Tuning a nanobody against a Prevotellaceae exonuclease

The target is an exonuclease from Prevotellaceae, possibly a single domain of it.

Target sequence: MSSFQKYLFFDTETTGIPQNYKAPCTDINNWPRLIQLGWLLTDAEGQILSEGNHIVRPEGFEIPKAASDVHGITTEIALAEGQSLLDVIFAFGTDLNRSDCVVGHNLDYDLHVLGAEYVRLGYDSRIMFARPTLCTMQATIDYCNIPGAYGPKWPKLMELYTKLFGKGFDGAHDAMADIVATKECFFELLRRGIVRLQ

The binder is a nanobody (VHH), starting from: QVQLVESGGGLVQPGGRLRLSCAASGFTGPIGAMQWYRQSPGTERELVAAIYTLGGITDYGDSVKGRFTISRDNAKTTVYLEMNSLKPEDTATYYCSAVAGFVQYWGRGTQVTVSS

Co-folded model of the target and the binder:
Amino acid sequence: MSSFQKYLFFDTETTGIPQNYKAPCTDINNWPRLIQLGWLLTDAEGQILSEGNHIVRPEGFEIPKAASDVHGITTEIALAEGQSLLDVIFAFGTDLNRSDCVVGHNLDYDLHVLGAEYVRLGYDSRIMFARPTLCTMQATIDYCNIPGAYGPKWPKLMELYTKLFGKGFDGAHDAMADIVATKECFFELLRRGIVRLQ
Amino acid sequence: QVQLVESGGGLVQPGGRLRLSCAASGFTGPIGAMQWYRQSPGTERELVAAIYTLGGITDYGDSVKGRFTISRDNAKTTVYLEMNSLKPEDTATYYCSAVAGFVQYWGRGTQVTVSS
């Protein structure tokens, strides 16, 4: 169980939300487009071995204002600063291939967004699901125990972080801030025995 | 059918330089990444450098940044590793790797020894 030596943390910024959260990656018109991909590869102690942070050039589409209002990346910025999707996916794939376990907050969404991009490039999306995963959101619903209309709500990353550390994190202007916060939450959850790896 | 053939390894003095080459053949589709890894006895294989499809992204291991440069020929079938300011710690077997269709292929390796 605790044989994992390397962990991959990643997060996406996108053009929006899917129409159906249960659709497969092959339903490419359902899933939003990748605009930014950030990741950290760590060892078992949380030391950073590698990282990436890349805006993706939007080829054949524009970024809606509703999306850019959230993440700050306009079509103009992404055309000027973005890397090709293919280069970003292979750079991410280098660290994904080195990892034993994939971690994120609300991870299934990010896995499907990337999986749909694999499908659009003509590749098999199953690579995104081939490794053990841990979603810090799903794993901590009961731990956070935040009241909701139908039982404990799904915790936001900031809610989980604040419960663990007694303070928030600064992230408004740091493209990697959510990924670092997720990493810190994950290793603290392991240390406290709140989550266990398969 | 798929082959990756490394060359350019050898014995060099500290502070010296070497250029490694890797020729790729037998691939039926585009190569998405070409990479150099190295391994010393008793250690795990570590990423040294990578260059991706269009060349807009390159990656380097922390211990080689500023000293090593990865590049590729115009045909995108040969990758190079220019190694400068070599140190005894750079002594290892250097492996070429290529990723095509998200399958990783490996060469047999070439030995680099940095010793006075």
């Amino acid at each position: 169980m605790s044989s994992f030596q390397k962990y991959l943390f990643f997060d996406t910024e996108t053009t929006g939300i899917p129409q159906n959260y249960k659709a497969p990656c092959t339903d490419i018109n359902n899933w939003p487009r990748l605009i930014q991909l950030g990741w950290l590869l760590t060892d078992a102690e949380g030391q950073i071995l590698s990282e990436g942070n890349h805006i993706v050039r939007p080829e054949g589409f524009e970024i809606p204002k509703a999306a850019s209002d959230v993440h700050g990346i306009t079509t103009e910025i992404a055309l000027a600063e973005g890397q090709s999707l293919l280069d970003v996916i292979f750079a991410f794939g280098t660290d994904l291939n080195r990892s034993d376990c994939v971690v994120g907050h609300n991870l299934d969404y990010d896995l499907h967004v990337l999986g749909a991009e694999y499908v659009r490039l003509g590749y098999d999306s199953r690579i995104m699901f081939a490794r053990p995963t841990l979603c810090t959101m799903q794993a901590t619903i009961d731990y956070c125990n935040i009241p909701g209309a139908y039982g404990p709500k799904w915790p936001k990353l900031m809610e989980l972080y604040t419960k663990l550390f007694g303070k928030g994190f600064d992230g408004a202007h740091d493209a990697m801030a959510d990924i670092v916060a997720t990493k810190e939450c994950f290793f603290e959850l392991l240390r406290r025995g709140i989550v266990r790896l398969q | 059918q798929v082959q990756l053939v490394e060359s350019g390894g050898g014995l060099v003095q500290p502070g010296g330089r070497l250029r490694l080459s890797c020729a790729a053949s037998g691939f039926t589709g585009p190569i998405g990444a070409m990479q150099w890894y190295r391994q010393s006895p008793g250690t795990e294989r570590e990423l040294v450098a990578a260059i991706y499809t269009l060349g807009g992204i390159t990656d380097y291991g922390d211990s080689v940044k500023g000293r090593f440069t990865i590049s590729r020929d115009n045909a995108k079938t040969t990758v190079y590793l220019e190694m400068n300011s070599l140190k005894p710690e750079d002594t290892a077997t250097y492996y070429c790797s290529a990723v095509a269709g998200f399958v990783q292929y490996w060469g047999r390796g070439t030995q680099v020894t940095v010793s006075s």

The site centres on a target helix bearing Leu86, Asp87, Phe90, Ala91 and Thr94. Residues are numbered sequentially along each chain, not by an antibody scheme. All structures and effects on binding are computed, not measured. Each variant is made from, and compared with, the best design so far, called the template.

Q: In the binder's CDR2 loop, Thr53 rests against target Leu86 and makes a backbone hydrogen bond to Asp87. Does T53Y gain or lose predicted affinity?

A: It loses heavily, and no reliable binding position emerges. A tyrosine ring may be too bulky this close to the helix.

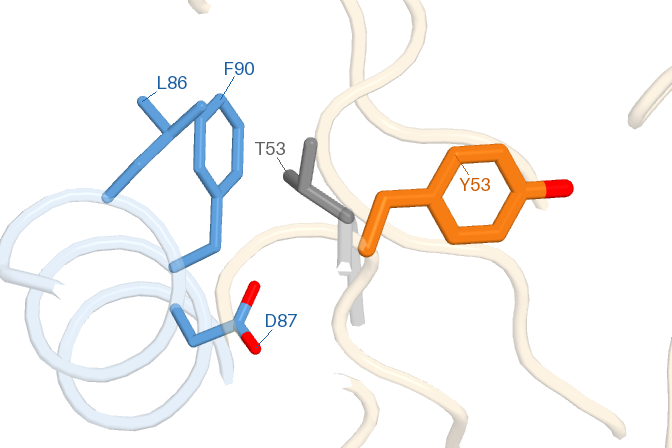
T53Y overlaid on the template near target Leu86, Asp87 and Phe90, with the old side chain gray, the new orange and target residues blue. Here and below, any dashes link polar atoms that lie close in one sampled model; the discussion ignores those that don't recur across predictions.

Q: Binder Gln35 hydrogen-bonds to target Thr94. What verdict would you give Q35M?

A: Unfavourable; predicted binding falls sharply, leaving the complex uncertain. Methionine has similar length but lacks the amide, so the hydrogen bond is probably lost.

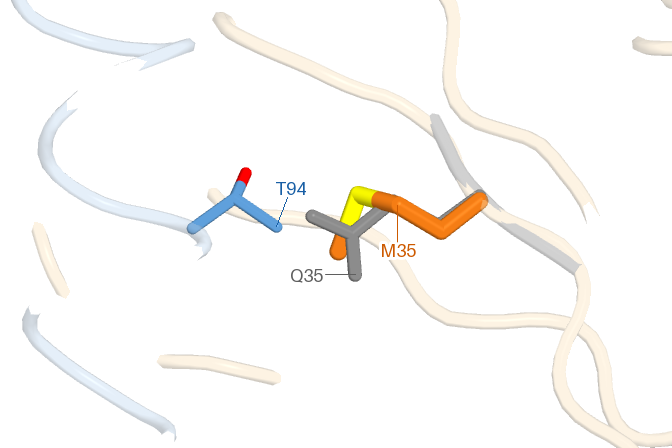
Q35M overlaid on the template beside target Thr94.

Q: In CDR2, Tyr52 lies against target Asp87, Phe90, Ala91 and Thr94, hydrogen-bonding to Thr94. Does Y52R render the binder less effective?

A: Yes, far less in the prediction, with no dependable placement. Flexible, charged arginine likely substitutes poorly for a flat ring.

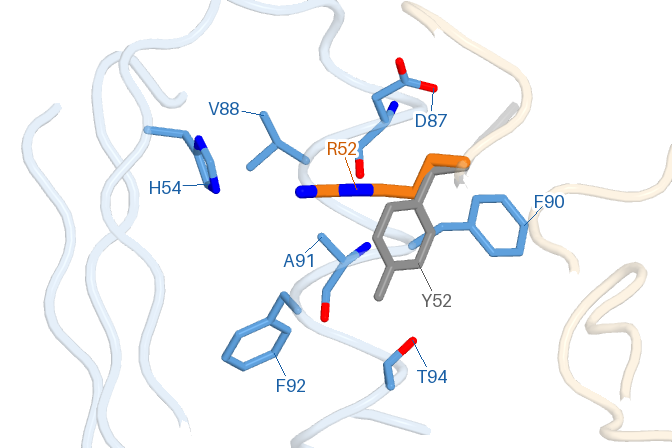
Y52R overlaid on the template near target Asp87, Phe90, Ala91 and Thr94.

Q: Gly55 of CDR2 only grazes target Asp87. Does G55S gain or lose affinity?

A: It loses much predicted affinity, and its contacts are unclear. The turn may need backbone angles that glycine adopts most easily.

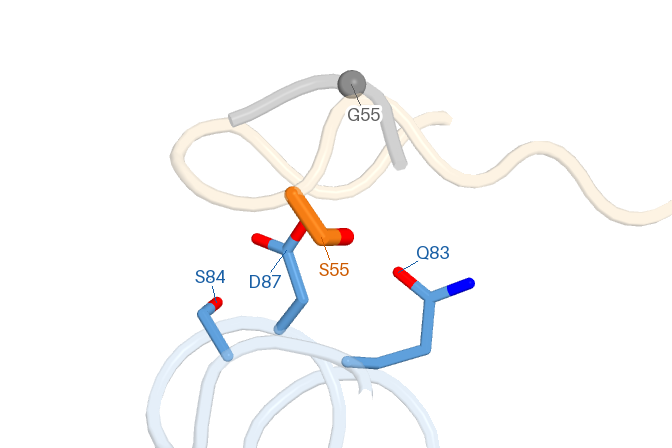
G55S overlaid on the template near target Gln83, Ser84 and Asp87.

Q: Leu54 of CDR2 leans on target Asp87 and makes a backbone hydrogen bond to it. What is your verdict on L54I?

A: Unfavourable; modelled binding drops steeply, without a trustworthy arrangement. Isoleucine branches nearer the backbone, which could distort the turn around Asp87.

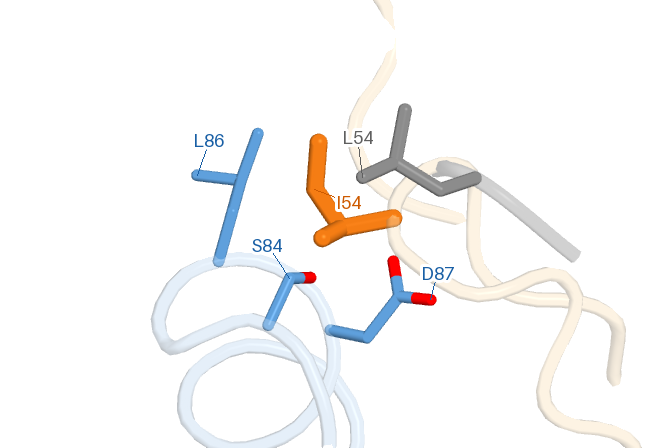
L54I overlaid on the template near target Ser84, Leu86 and Asp87.

Q: Binder Gln35 reaches target Thr94 with a hydrogen bond. Does Q35A make the binder less effective?

A: Yes, predicted binding is far weaker and the fit unresolved. Long and short nonpolar replacements both fail, suggesting that the polar amide matters.

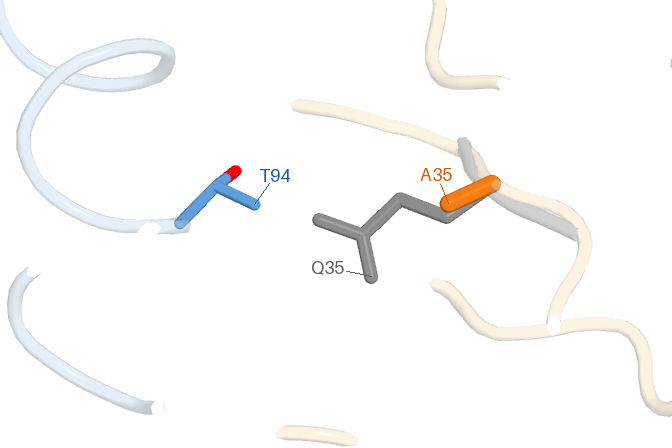
Q35A overlaid on the template beside target Thr94.

Q: In CDR3, Phe102 nestles against target Ile89, Phe90, Tyr118 and Tyr123. Does F102G gain or lose affinity?

A: It suffers a large predicted loss, with no settled interface. Removing the whole side chain probably leaves this hydrophobic patch uncovered and loosens the loop.

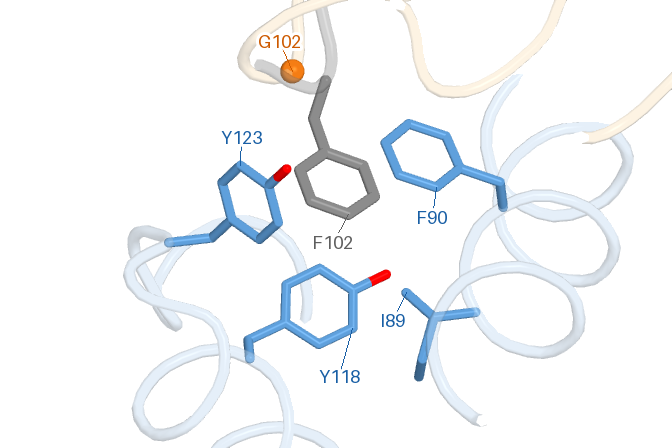
F102G overlaid on the template near target Ile89, Phe90, Tyr118 and Tyr123.

Q: Binder Tyr52 covers the target helix and hydrogen-bonds to its Thr94. How would you judge Y52F?

A: Unfavourable; computed binding plunges, and the placement is doubtful. Only the hydroxyl is removed, which points to its hydrogen bond as important.

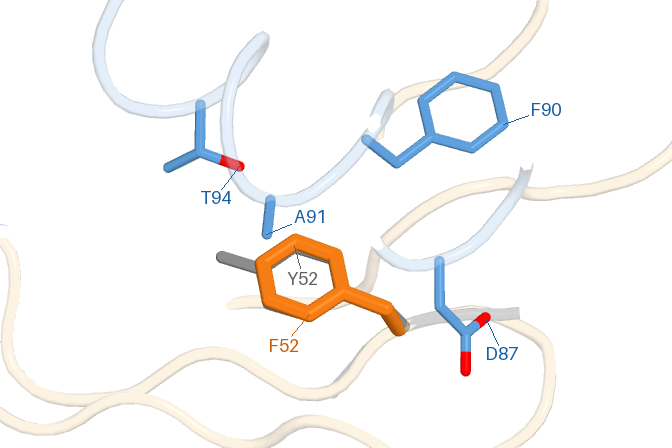
Y52F with target Asp87, Phe90, Ala91 and Thr94.

Q: Binder Tyr52 spans the target surface from Asp87 to Thr94. Does Y52L render the binder less effective?

A: Yes, much less as modelled, with no clear docking. Leucine offers neither ring nor hydroxyl, and hydrophobicity alone seems insufficient.

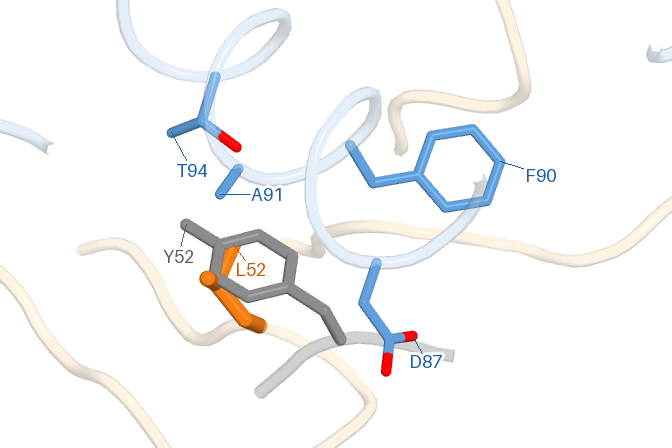
Y52L with target Asp87, Phe90, Ala91 and Thr94.

Q: Binder Gly55 brushes target Asp87. Does G55D raise or lower affinity?

A: It greatly lowers predicted affinity, leaving no reliable contacts. Aspartate may strain the turn, and repulsion from Asp87 could add to the cost.

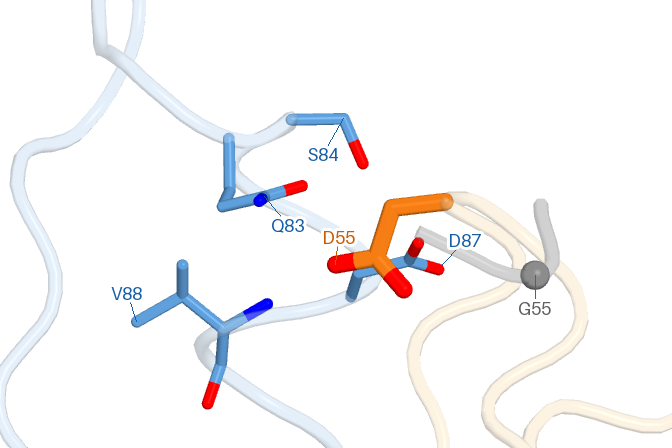
G55D overlaid on the template near target Gln83, Ser84, Asp87 and Val88.

Q: Gly56 of CDR2 makes a backbone hydrogen bond to target Asp87. What verdict would you give G56N?

A: Unfavourable; expected binding falls a long way, and the geometry is uncertain. An added side chain might shift the backbone away from Asp87.

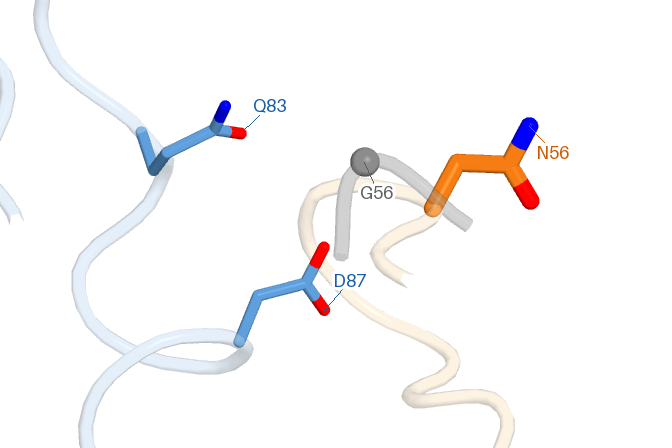
G56N overlaid on the template near target Gln83 and Asp87.

Q: Binder Gly55 has only glancing contact with target Asp87. Does G55H make the binder less effective?

A: Yes, predicted binding is far poorer, with no convincing fit. Small, acidic and aromatic replacements all fail, suggesting a need for glycine itself.

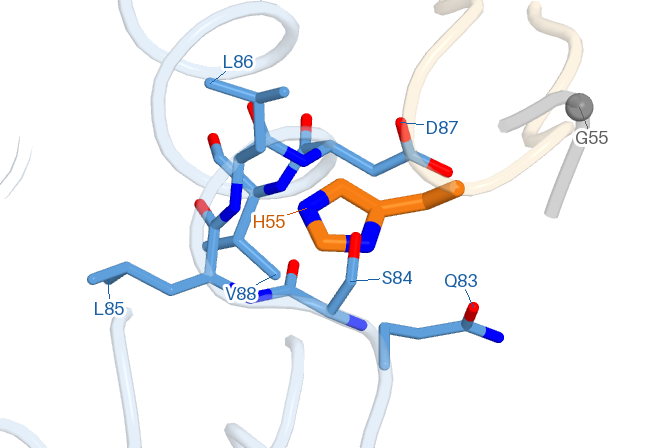
G55H overlaid on the template near target Gln83 through Val88.

Q: In CDR1, Gly32 just reaches target Phe90. Does G32F gain or lose affinity?

A: It loses a great deal of computed affinity and cannot be placed reliably. The new ring may crowd the interface or reshape the loop.

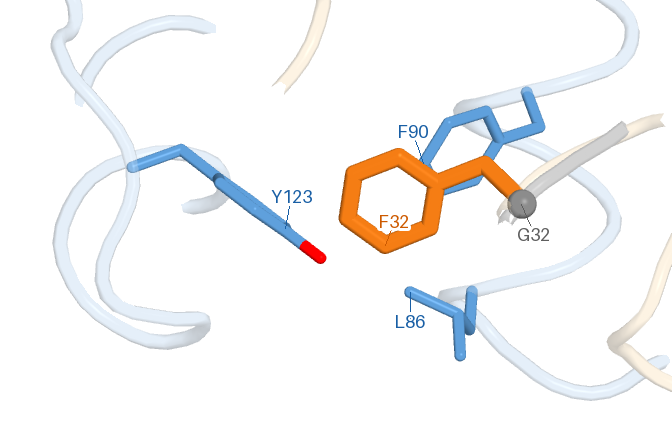
G32F overlaid on the template near target Leu86, Phe90 and Tyr123.

Q: Ile57 of CDR2 sits among target His54, Gln83, Asp87, Val88 and Ala91. What is your verdict on I57V?

A: Unfavourable; predicted binding drops sharply, and the interface is ill defined. Valine is only one carbon smaller, so this hollow probably needs filling closely.

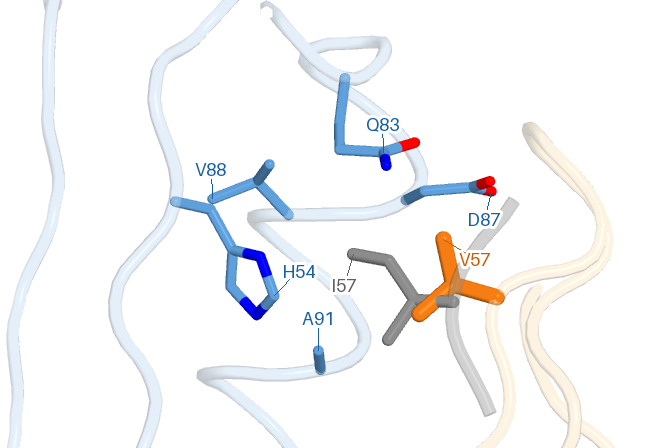
I57V overlaid on the template near target His54, Gln83, Asp87, Val88 and Ala91.

Q: Binder Leu54 meets target Asp87 through packing and a backbone hydrogen bond. Does L54G render the binder less effective?

A: No, it is predicted to be more effective and becomes the template. Gly54 gives up the packing but keeps the hydrogen bond. Binder Ala33 now contacts target Phe90, while binder Tyr52 loses its packing against Thr94. Glycine may relax the turn that isoleucine seems to strain.

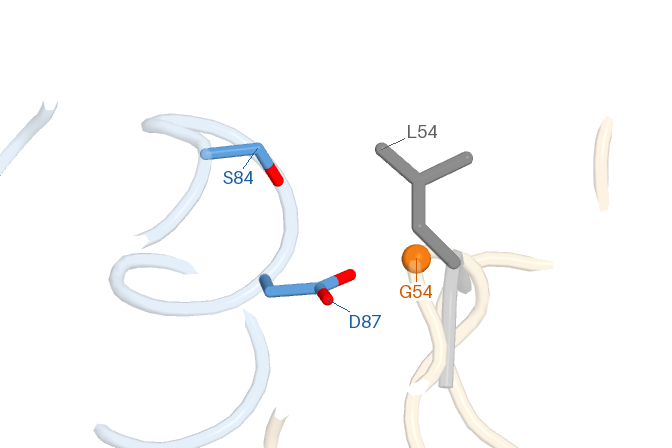
L54G with target Ser84 and Asp87.

Q: Val99 of CDR3 presses against target Phe90. Does V99I gain or lose affinity?

A: It loses predicted affinity, so the template stays. Ile99 still touches Phe90, but binder Ala33 no longer does. The extra carbon may nudge that ring away from Ala33.

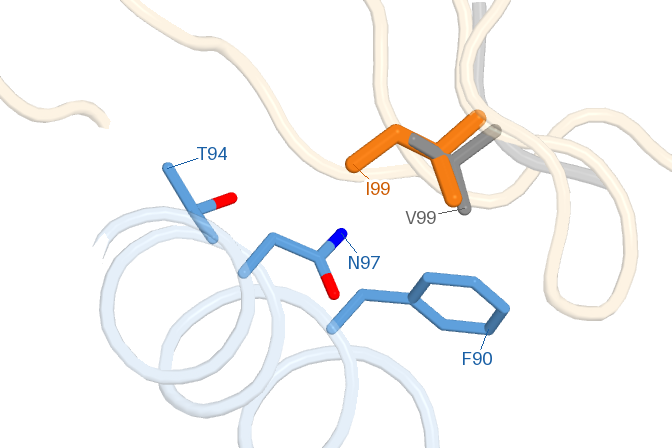
V99I with target Phe90, Thr94 and Asn97.

Q: Binder Phe102 contacts target Ile89, Phe90, Tyr118 and Tyr123. How would you judge F102T?

A: Favourable; predicted binding rises greatly, and the edit is kept. Thr102 retains target Tyr118 and picks up Ile127, giving up the other contacts. A compact, branched side chain may seat better than phenylalanine while supplying packing and stiffness that glycine lacks.

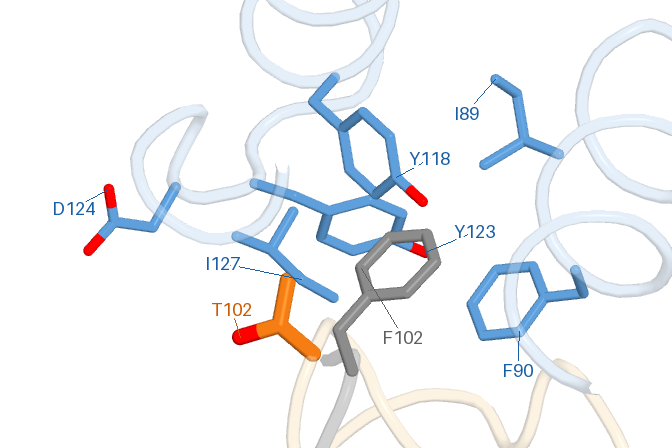
F102T with target Ile89, Phe90, Tyr118, Tyr123, Asp124 and Ile127.

The best design overall is L54G+F102T, which has a confidently modelled interface and is predicted to bind far better than the start.

Final sequence: QVQLVESGGGLVQPGGRLRLSCAASGFTGPIGAMQWYRQSPGTERELVAAIYTGGGITDYGDSVKGRFTISRDNAKTTVYLEMNSLKPEDTATYYCSAVAGTVQYWGRGTQVTVSS

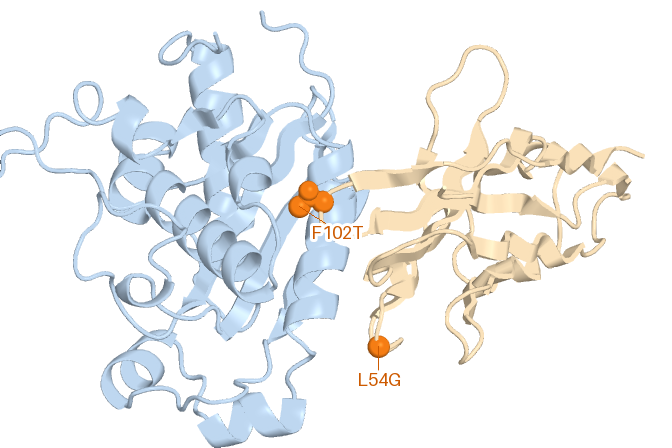
The final complex, with the target pale blue, the binder pale orange and side chains that differ from the start as orange spheres.

The predictions favour a binder that fits closely along the target's helix. Target Thr94 appears to want hydrogen bonds from the binder's Gln35 amide and Tyr52 hydroxyl. Target Asp87 takes backbone hydrogen bonds from a compact CDR2 turn, best with Thr53 and glycines at 54 to 56, while binder Ile57 fills the adjoining hollow. Target Phe90 suits the modest side chains of binder Ala33 and Val99, and target Tyr118 and Ile127 suit threonine at binder position 102. In the framework, Glu44 forms a salt bridge with target Lys6 and Leu47 lies against target Thr94 and Arg98, though no variant tests either.

The predictions disfavour added bulk at binder positions 32, 53, 55, 56 and 99, isoleucine at 54, replacing Gln35 or Tyr52, shortening Ile57, and stripping position 102 of its side chain.